The target was the chromosome partition protein Smc from Methanobacteriaceae, or a portion of it. The binding site lay mostly along its helices, where leucines and glutamines sat among positively charged lysines and arginines.

Target sequence: MKDTEARIKELEKKLKSRESDIENLQEKLRTNKDMLQDVIQEKNQIKLRLQEYDLNLTDAKLSQYQKLQEDHQKLVHRLQVTKKHLDDARDEIAILREIIDDLTHRGLFDRIRGRYPESLKKYKK

Starting binder sequence: SERERILRRIEEVAPELYAVAEQLRELNRRIRAASPEERERMRPEWRRLMEELMRLQNILFSLGRMVPGDAEDLAYDIAYEADQIADEA

This is the structural model for those sequences.
């Protein structure tokens, strides 16, 4: 009885911790979505501006052209990194939600027996 | 429902966006193989396709923001994938 109650409290603590993790990841996800949109549009705007330059450039215009090429390359890289971070956050949220669902839908049976769902096993790695 | 209507709109825009992205990929390949004179003749179509890509991406971003969650994720994934196709050198 007392041992089962302690195990239930432990699982409830884990559940709250995972819910907090999800909230933090959702904030990161929102930020990454805003960044992805901004980076895509800025990258393509720079690409449009680059094609407007006359290849017979003055030294001053050449410097500006080279700066835009550098900015474009940086934004291409930043886009790929932002997409990876967004995908990683979505994958982690999906895993945490499955763990929470398993814990809440199997709660009484699993709390009595002390078994963990398979989705929690995956998360431990 | 409003969510389903927006999802259908996203799914209607997607093939149009992919088609523009594929046309850009093909045009970029032709531009790389072309002489400077030929590249200059291709520039107006390249610009037109780039502007269309960005327009359709903005529509997807706007639609996605109207339905947070899986619909938003779908819209952003489509916009990103199309951008990668168009930038594929």
């Amino acid at each position: 009885m007392k041992d089962t109650e302690a195990r239930i409290k432990e699982l409830e603590k884990k559940l709250k911790s995972r819910e907090s993790d999800i909230e933090n990841l959702q904030e990161k996800l929102r930020t990454n979505k805003d960044m992805l949109q901004d980076v895509i549009q800025e990258k393509n705007q720079i690409k449009l501006r680059l094609q407007e330059y006359d290849l017979n450039l003055t030294d001053a215009k050449l410097s500006q052209y080279q700066k835009l090429q550098e900015d474009h390359q940086k934004l291409v890289h930043r886009l790929q990194v932002t997409k990876k971070h967004l995908d990683d956050a979505r994958d982690e949220i999906a895993i945490l939600r499955e763990i929470i669902d398993d814990l809440t839908h199997r709660g009484l049976f699993d709390r009595i027996r002390g078994r963990y769902p398979e989705s929690l096993k995956k998360y431990k790695k | 429902s409003e969510r389903e209507r927006i999802l259908r709109r996203i799914e209607e825009v997607a093939p149009e966006l992919y088609a523009v992205a594929e046309q850009l990929r093909e045009l970029n390949r032709r531009i790389r193989a072309a002489s400077p004179e030929e590249r200059e003749r291709m520039r107006p179509e390249w610009r037109r396709l780039m502007e269309e890509l960005m327009r359709l991406q903005n529509i997807l971003f706007s639609l996605g923001r109207m339905v947070p969650g899986d619909a938003e994720d779908l819209a952003y994934d489509i916009a990103y994938e199309a951008d990668q196709i168009a930038d594929e050198a």

The 89-residue minibinder met this surface with helix 2, helix 3 and the loop between them, and served as the first lead. All structures and binding effects described here were computed, not measured.

## Mutant 1: Asn58Asp, Glu72Trp

The model suggested that Asn58Asp with Glu72Trp left affinity far lower than before. In the current lead, Asn58 on helix 2 hydrogen-bonded to target Gln41, and loop residue Glu72 formed a salt bridge with target Lys33. The mutant could not be placed reliably, and neither substitution could be blamed alone.

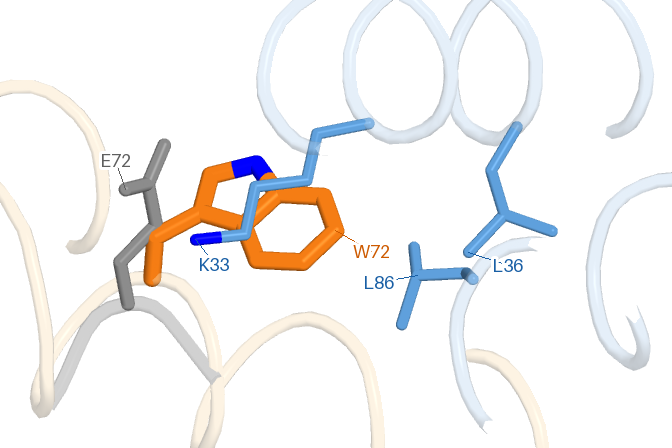
Glu72Trp overlaid on the lead's pose, with the old side chain gray, the new one orange, and target Lys33, Leu36 and Leu86 blue. The close-ups each come from a single predicted structure, whose polar contacts are dashed; the text goes by what most predictions agree on, which may be fewer bonds.

## Mutant 2: Met50Ser, Asp87Trp

For the Met50Ser, Asp87Trp mutant, predicted affinity declined steeply. Met50 on helix 2 had rested against target Asn44, Lys47 and Leu48, while Asp87 on helix 3 paired with target Lys43 and Lys47. No dependable complex emerged, perhaps because packing and charge pairing were removed together.

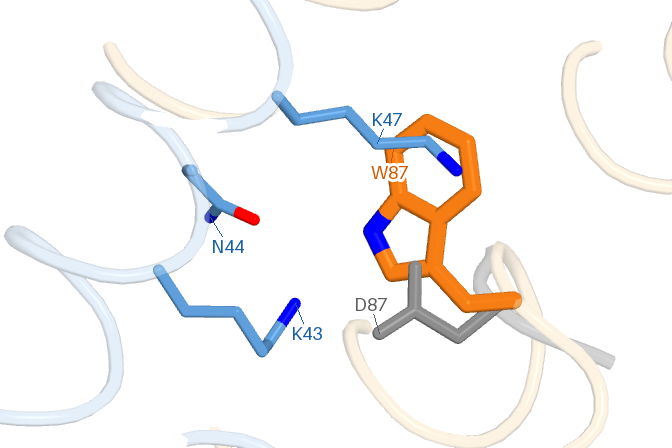
Asp87Trp beside target Lys43, Asn44 and Lys47.

## Mutant 3: Arg43Lys, Asp87Glu

With Arg43Lys and Asp87Glu, the binder was computed to be tighter than the current lead. The longer Glu87 kept the salt bridges to target Lys43 and Lys47, packed against those lysines and Val76, and hydrogen-bonded to His72. On helix 2, binder Lys43 retained arginine's bond to the backbone of target Gln51 and added that of Tyr53. Either substitution may have helped, and both were carried forward.

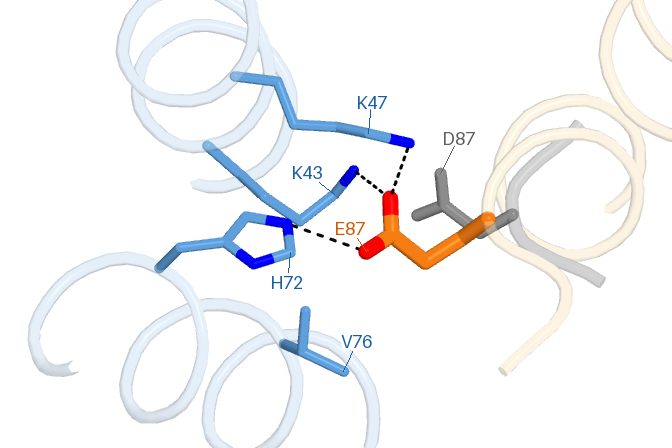
Asp87Glu among target Lys43, Lys47, His72 and Val76.

## Mutant 4: Tyr80Glu, Glu87Trp

Tyr80Glu with Glu87Trp was predicted to be strongly affinity-lowering. Tyr80 on helix 3 had lain against target Leu79 and Lys83. The mutant gave up both that ring and the charge of binder Glu87, and its bound position was uncertain.

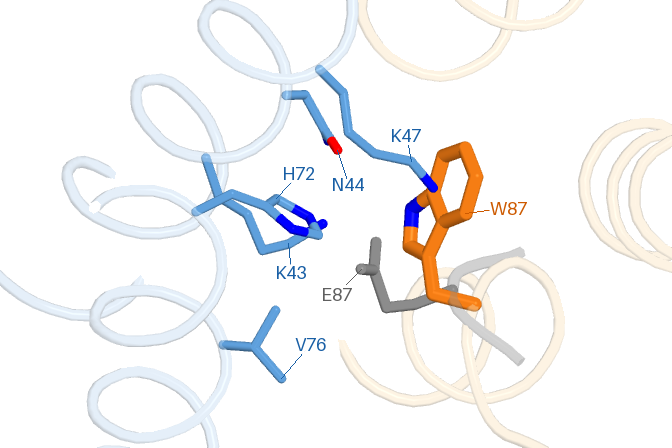
Glu87Trp overlaid on the lead's pose near target Lys43, Lys47, His72 and Val76.

## Mutant 5: Glu87Leu

For Glu87Leu, the computed verdict on binding was highly unfavorable. Leucine still touched target Val76 but lost the links to target Lys43, Lys47 and His72. This lone substitution suggested that hydrophobic contact could not replace a carboxylate beside these lysines.

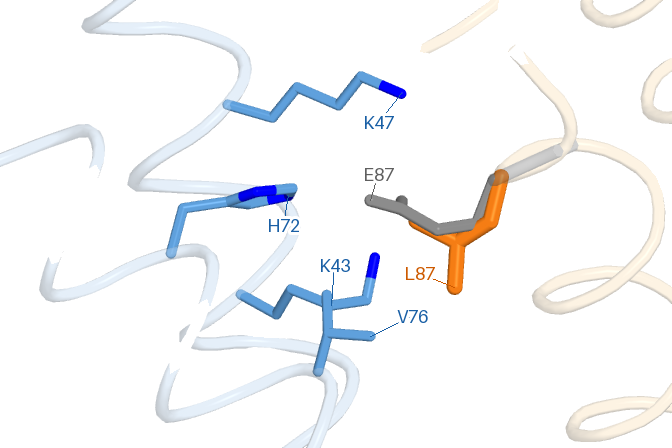
Glu87Leu with target Lys43, Lys47, His72 and Val76.

## Mutant 6: Tyr80Ala

Tyr80Ala was a large predicted loss for binding. Where tyrosine had covered target Leu79 and Lys83, alanine only grazed Ile40 and Lys83. Binder Pro36 and Lys43 also lost contacts, so the ring may have helped seat the whole binder.

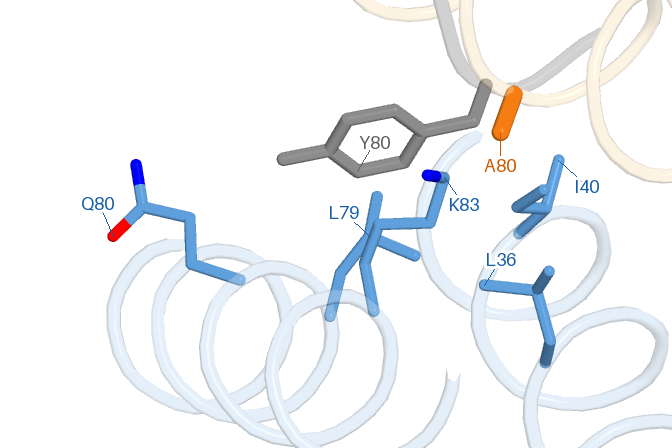
Tyr80Ala facing target Ile40, Leu79 and Lys83.

## Mutant 7: Phe61Ser, Tyr76Leu

The model suggested that Phe61Ser with Tyr76Leu left affinity about where it was. On helix 2, Ser61 exchanged packing against target Gln37 for a hydrogen bond. On helix 3, Leu76 made the opposite exchange with Gln37 while staying against target Lys33 and Leu36. The effects may have balanced, and the current lead was retained.

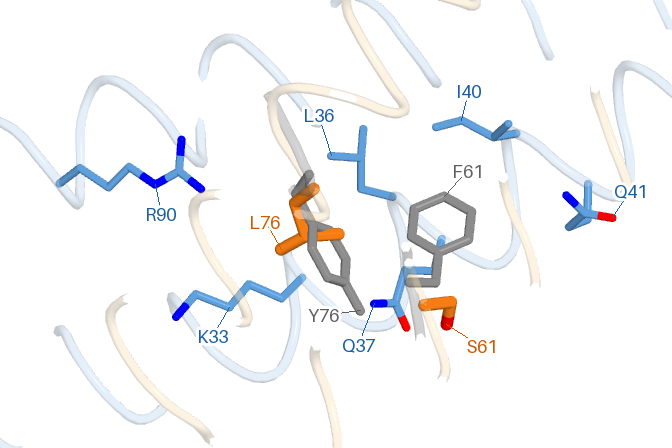
Tyr76Leu and Phe61Ser around target Lys33, Leu36, Gln37 and Ile40.

## Mutant 8: Trp46Tyr

For the Trp46Tyr mutant, predicted affinity improved. The smaller ring on helix 2 stayed against target Leu48 and Gln51 but left Lys47. Binder Ile31 now reached target Gln51, and binder Lys43 shifted its hydrogen bonding to the backbone of target Glu52. Tyrosine may have let its neighbors settle more comfortably, and the mutant became the current lead.

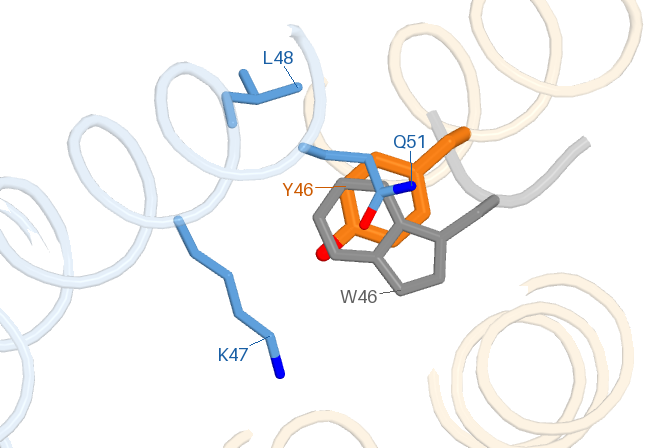
Trp46Tyr beside target Lys47, Leu48 and Gln51.

## Mutant 9: Ala19Arg

With Ala19Arg, the binder was computed to be far looser than the current lead. Neither residue at this helix 1 position made lasting contact with the target, and the small shifts elsewhere did not explain the result. A bulky, charged side chain may have disturbed the binder's own fold.

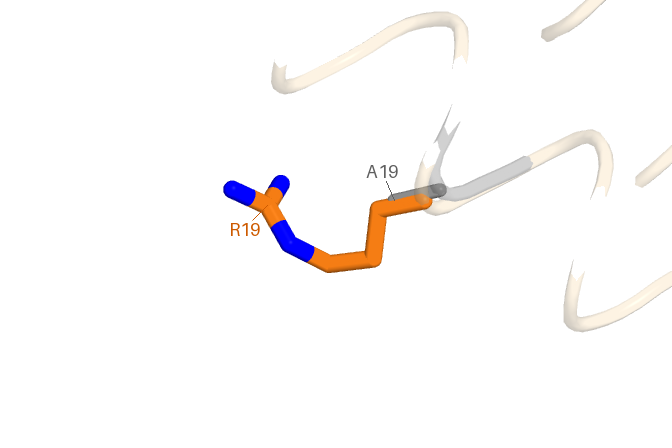
Ala19Arg, with the earlier binder overlaid on the new pose and no target residue near enough to draw.

## Mutant 10: Glu72Asp, Asp73Thr, Leu74Ala, Ala86Ser

The combination of Glu72Asp, Asp73Thr, Leu74Ala and Ala86Ser was predicted to be affinity-enhancing. The binder's loop gave up salt bridges to target Arg30, Lys33 and Arg90. Instead, Asp72 bonded through its backbone to target Lys33, while Thr73 packed against target Leu86 and Arg90 and hydrogen-bonded to the latter. Threonine's methyl and hydroxyl groups plausibly suited this mixed patch. On helix 3, Ala74 remained out of contact, and Ser86 lost a backbone bond to target Lys47. All four substitutions entered the current lead, their separate contributions unknown.

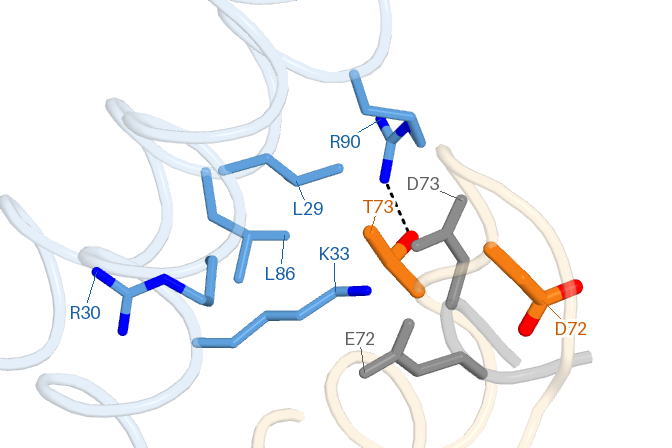
Asp73Thr and Glu72Asp near target Arg30, Lys33, Leu86 and Arg90.

## Mutant 11: Tyr46Gly

For Tyr46Gly, the modelled verdict was strongly unfavorable. The ring that had leaned on target Gln51 was gone, and no trustworthy complex was found. Glycine's flexibility may also have weakened helix 2.

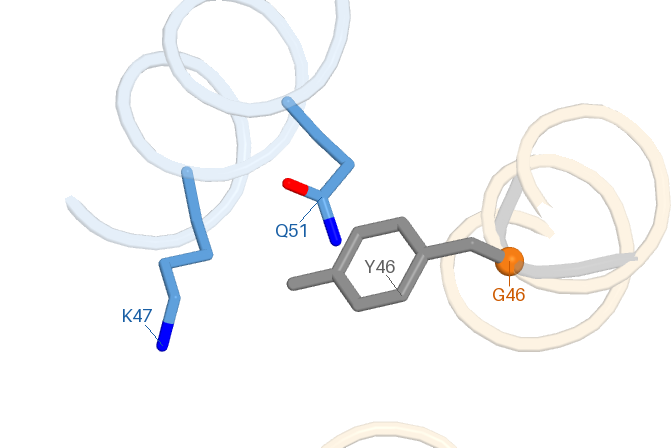
Tyr46Gly overlaid on the lead's pose beside target Lys47 and Gln51.

## Mutant 12: Glu40Asp, Asp77Lys

Glu40Asp with Asp77Lys was a predicted loss for binding. Position 40 on helix 2 still held a negative charge near target Asp54. On helix 3, however, Lys77 gave up aspartate's salt bridges to target Lys83 and Arg90 and set a positive charge beside that arginine. The reversal was the likelier cause, although it was not tested alone.

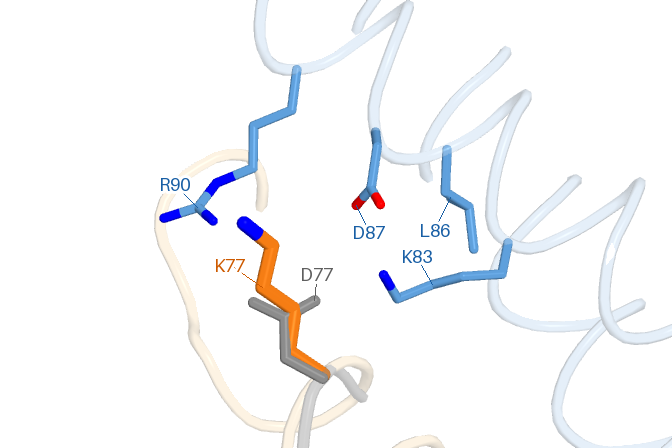
Asp77Lys facing target Lys83, Asp87 and Arg90.

## Mutant 13: Tyr46Ile, Phe61Ser

The model suggested that Tyr46Ile with Phe61Ser left affinity far lower than before. The replaced rings had contacted target Gln51 and target Gln37 and Ile40, respectively, and the mutant found no convincing placement. Since Phe61Ser had been tolerated in mutant 7, albeit in a different setting, suspicion fell mainly on Tyr46Ile.

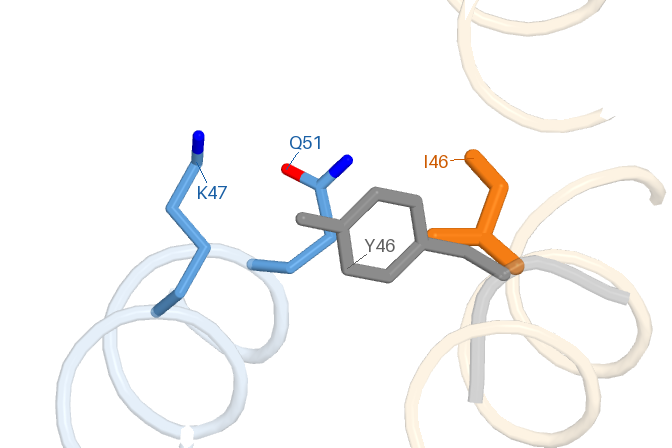
Tyr46Ile overlaid on the lead's pose beside target Lys47 and Gln51.

## Mutant 14: Lys43Tyr, Leu53Tyr, Gln57Ser, Phe61His

For the mutant combining Lys43Tyr, Leu53Tyr, Gln57Ser and Phe61His, predicted affinity fell sharply. All four lay on helix 2. In the current lead, binder Lys43 bonded to the backbone of target Glu52 and Tyr53 and paired with Asp54, whereas tyrosine offered only packing. Binder Tyr53 pressed against target Asn44, Ser57 bonded to target Gln37 instead of Asn44, and His61 left target Ile40 and bonded to Asp34. The new contacts apparently did not make up for the old, though no single cause could be isolated.

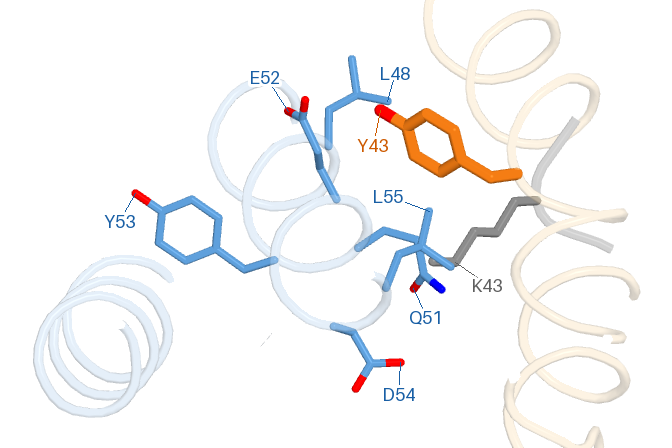
Lys43Tyr near target Gln51, Glu52, Tyr53, Asp54 and Leu55.

## Mutant 15: Pro36Val, Glu40Tyr, Asp72Ser, Glu87Phe

With Pro36Val, Glu40Tyr, Asp72Ser and Glu87Phe, binding was expected to be much weaker than in the current lead. Binder Val36 kept proline's contact with target Leu55, Tyr40 merely brushed target Asp54 and Leu55, and Ser72 bonded to target Lys33. Phe87 lay against target Lys47 but lost glutamate's salt bridges and its bond to His72. That loss echoed Glu87Leu and probably contributed.

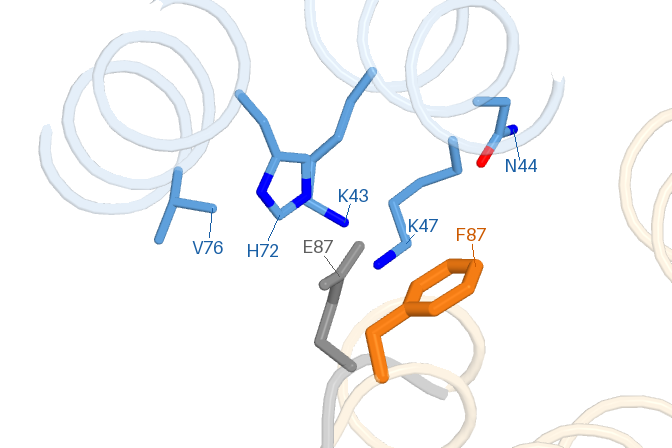
Glu87Phe among target Lys43, Lys47, His72 and Val76.

## Mutant 16: Tyr46Leu

Tyr46Leu was predicted to be severely affinity-lowering. Without the ring against target Gln51, the binder could not be positioned with confidence. Hydrophobicity alone seemed insufficient, since only the aromatic tryptophan and tyrosine had fared well here.

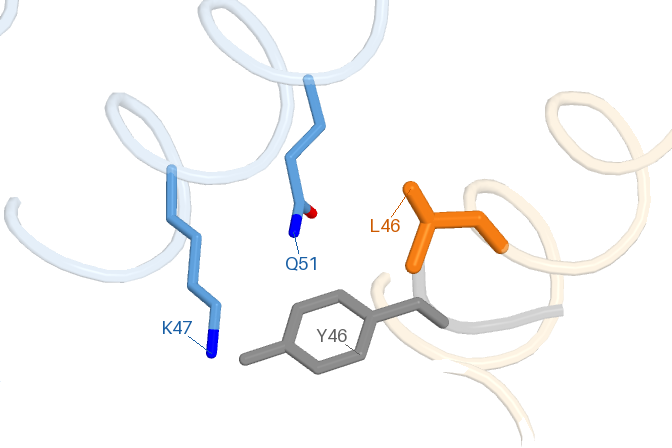
Tyr46Leu overlaid on the lead's pose beside target Lys47 and Gln51.

## The resulting design

Mutant 10 was the best design overall, with predicted binding far better than that of the starting binder. It carried Arg43Lys, Trp46Tyr, Glu72Asp, Asp73Thr, Leu74Ala, Ala86Ser and Asp87Glu.

Final binder sequence: SERERILRRIEEVAPELYAVAEQLRELNRRIRAASPEERERMKPEYRRLMEELMRLQNILFSLGRMVPGDADTAAYDIAYEADQISEEA

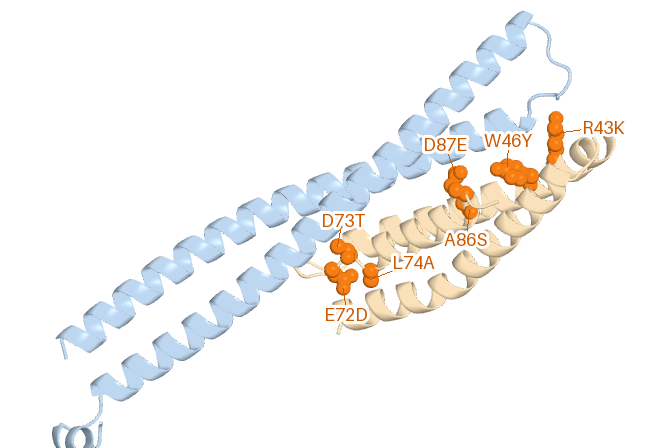
The final complex, with the target pale blue, the binder pale orange, and side chains that differ from the start as orange spheres.

The predictions most clearly favored three binder residues: tyrosine at 46 against target Gln51, tyrosine at 80 over target Leu79 and Lys83, and glutamate at 87 facing target Lys43, Lys47 and His72. With less certainty, because the substitutions came in groups, they favored lysine at 43 beside target Glu52 to Asp54, threonine at 73 against target Leu86 and Arg90, and aspartate at 77 between target Lys83 and Arg90. Binder Met50 and Met54 supplied packing around target Leu48, with Gln57 and Asn58 hydrogen-bonding nearby, while positions 61 and 76 tolerated a paired change.

The predictions disfavored nonaromatic residues at binder position 46, loss of the ring at 80, hydrophobic replacements at 87 and, probably, positive charge at 77. They also disfavored arginine at 19, even though that position lay away from the interface.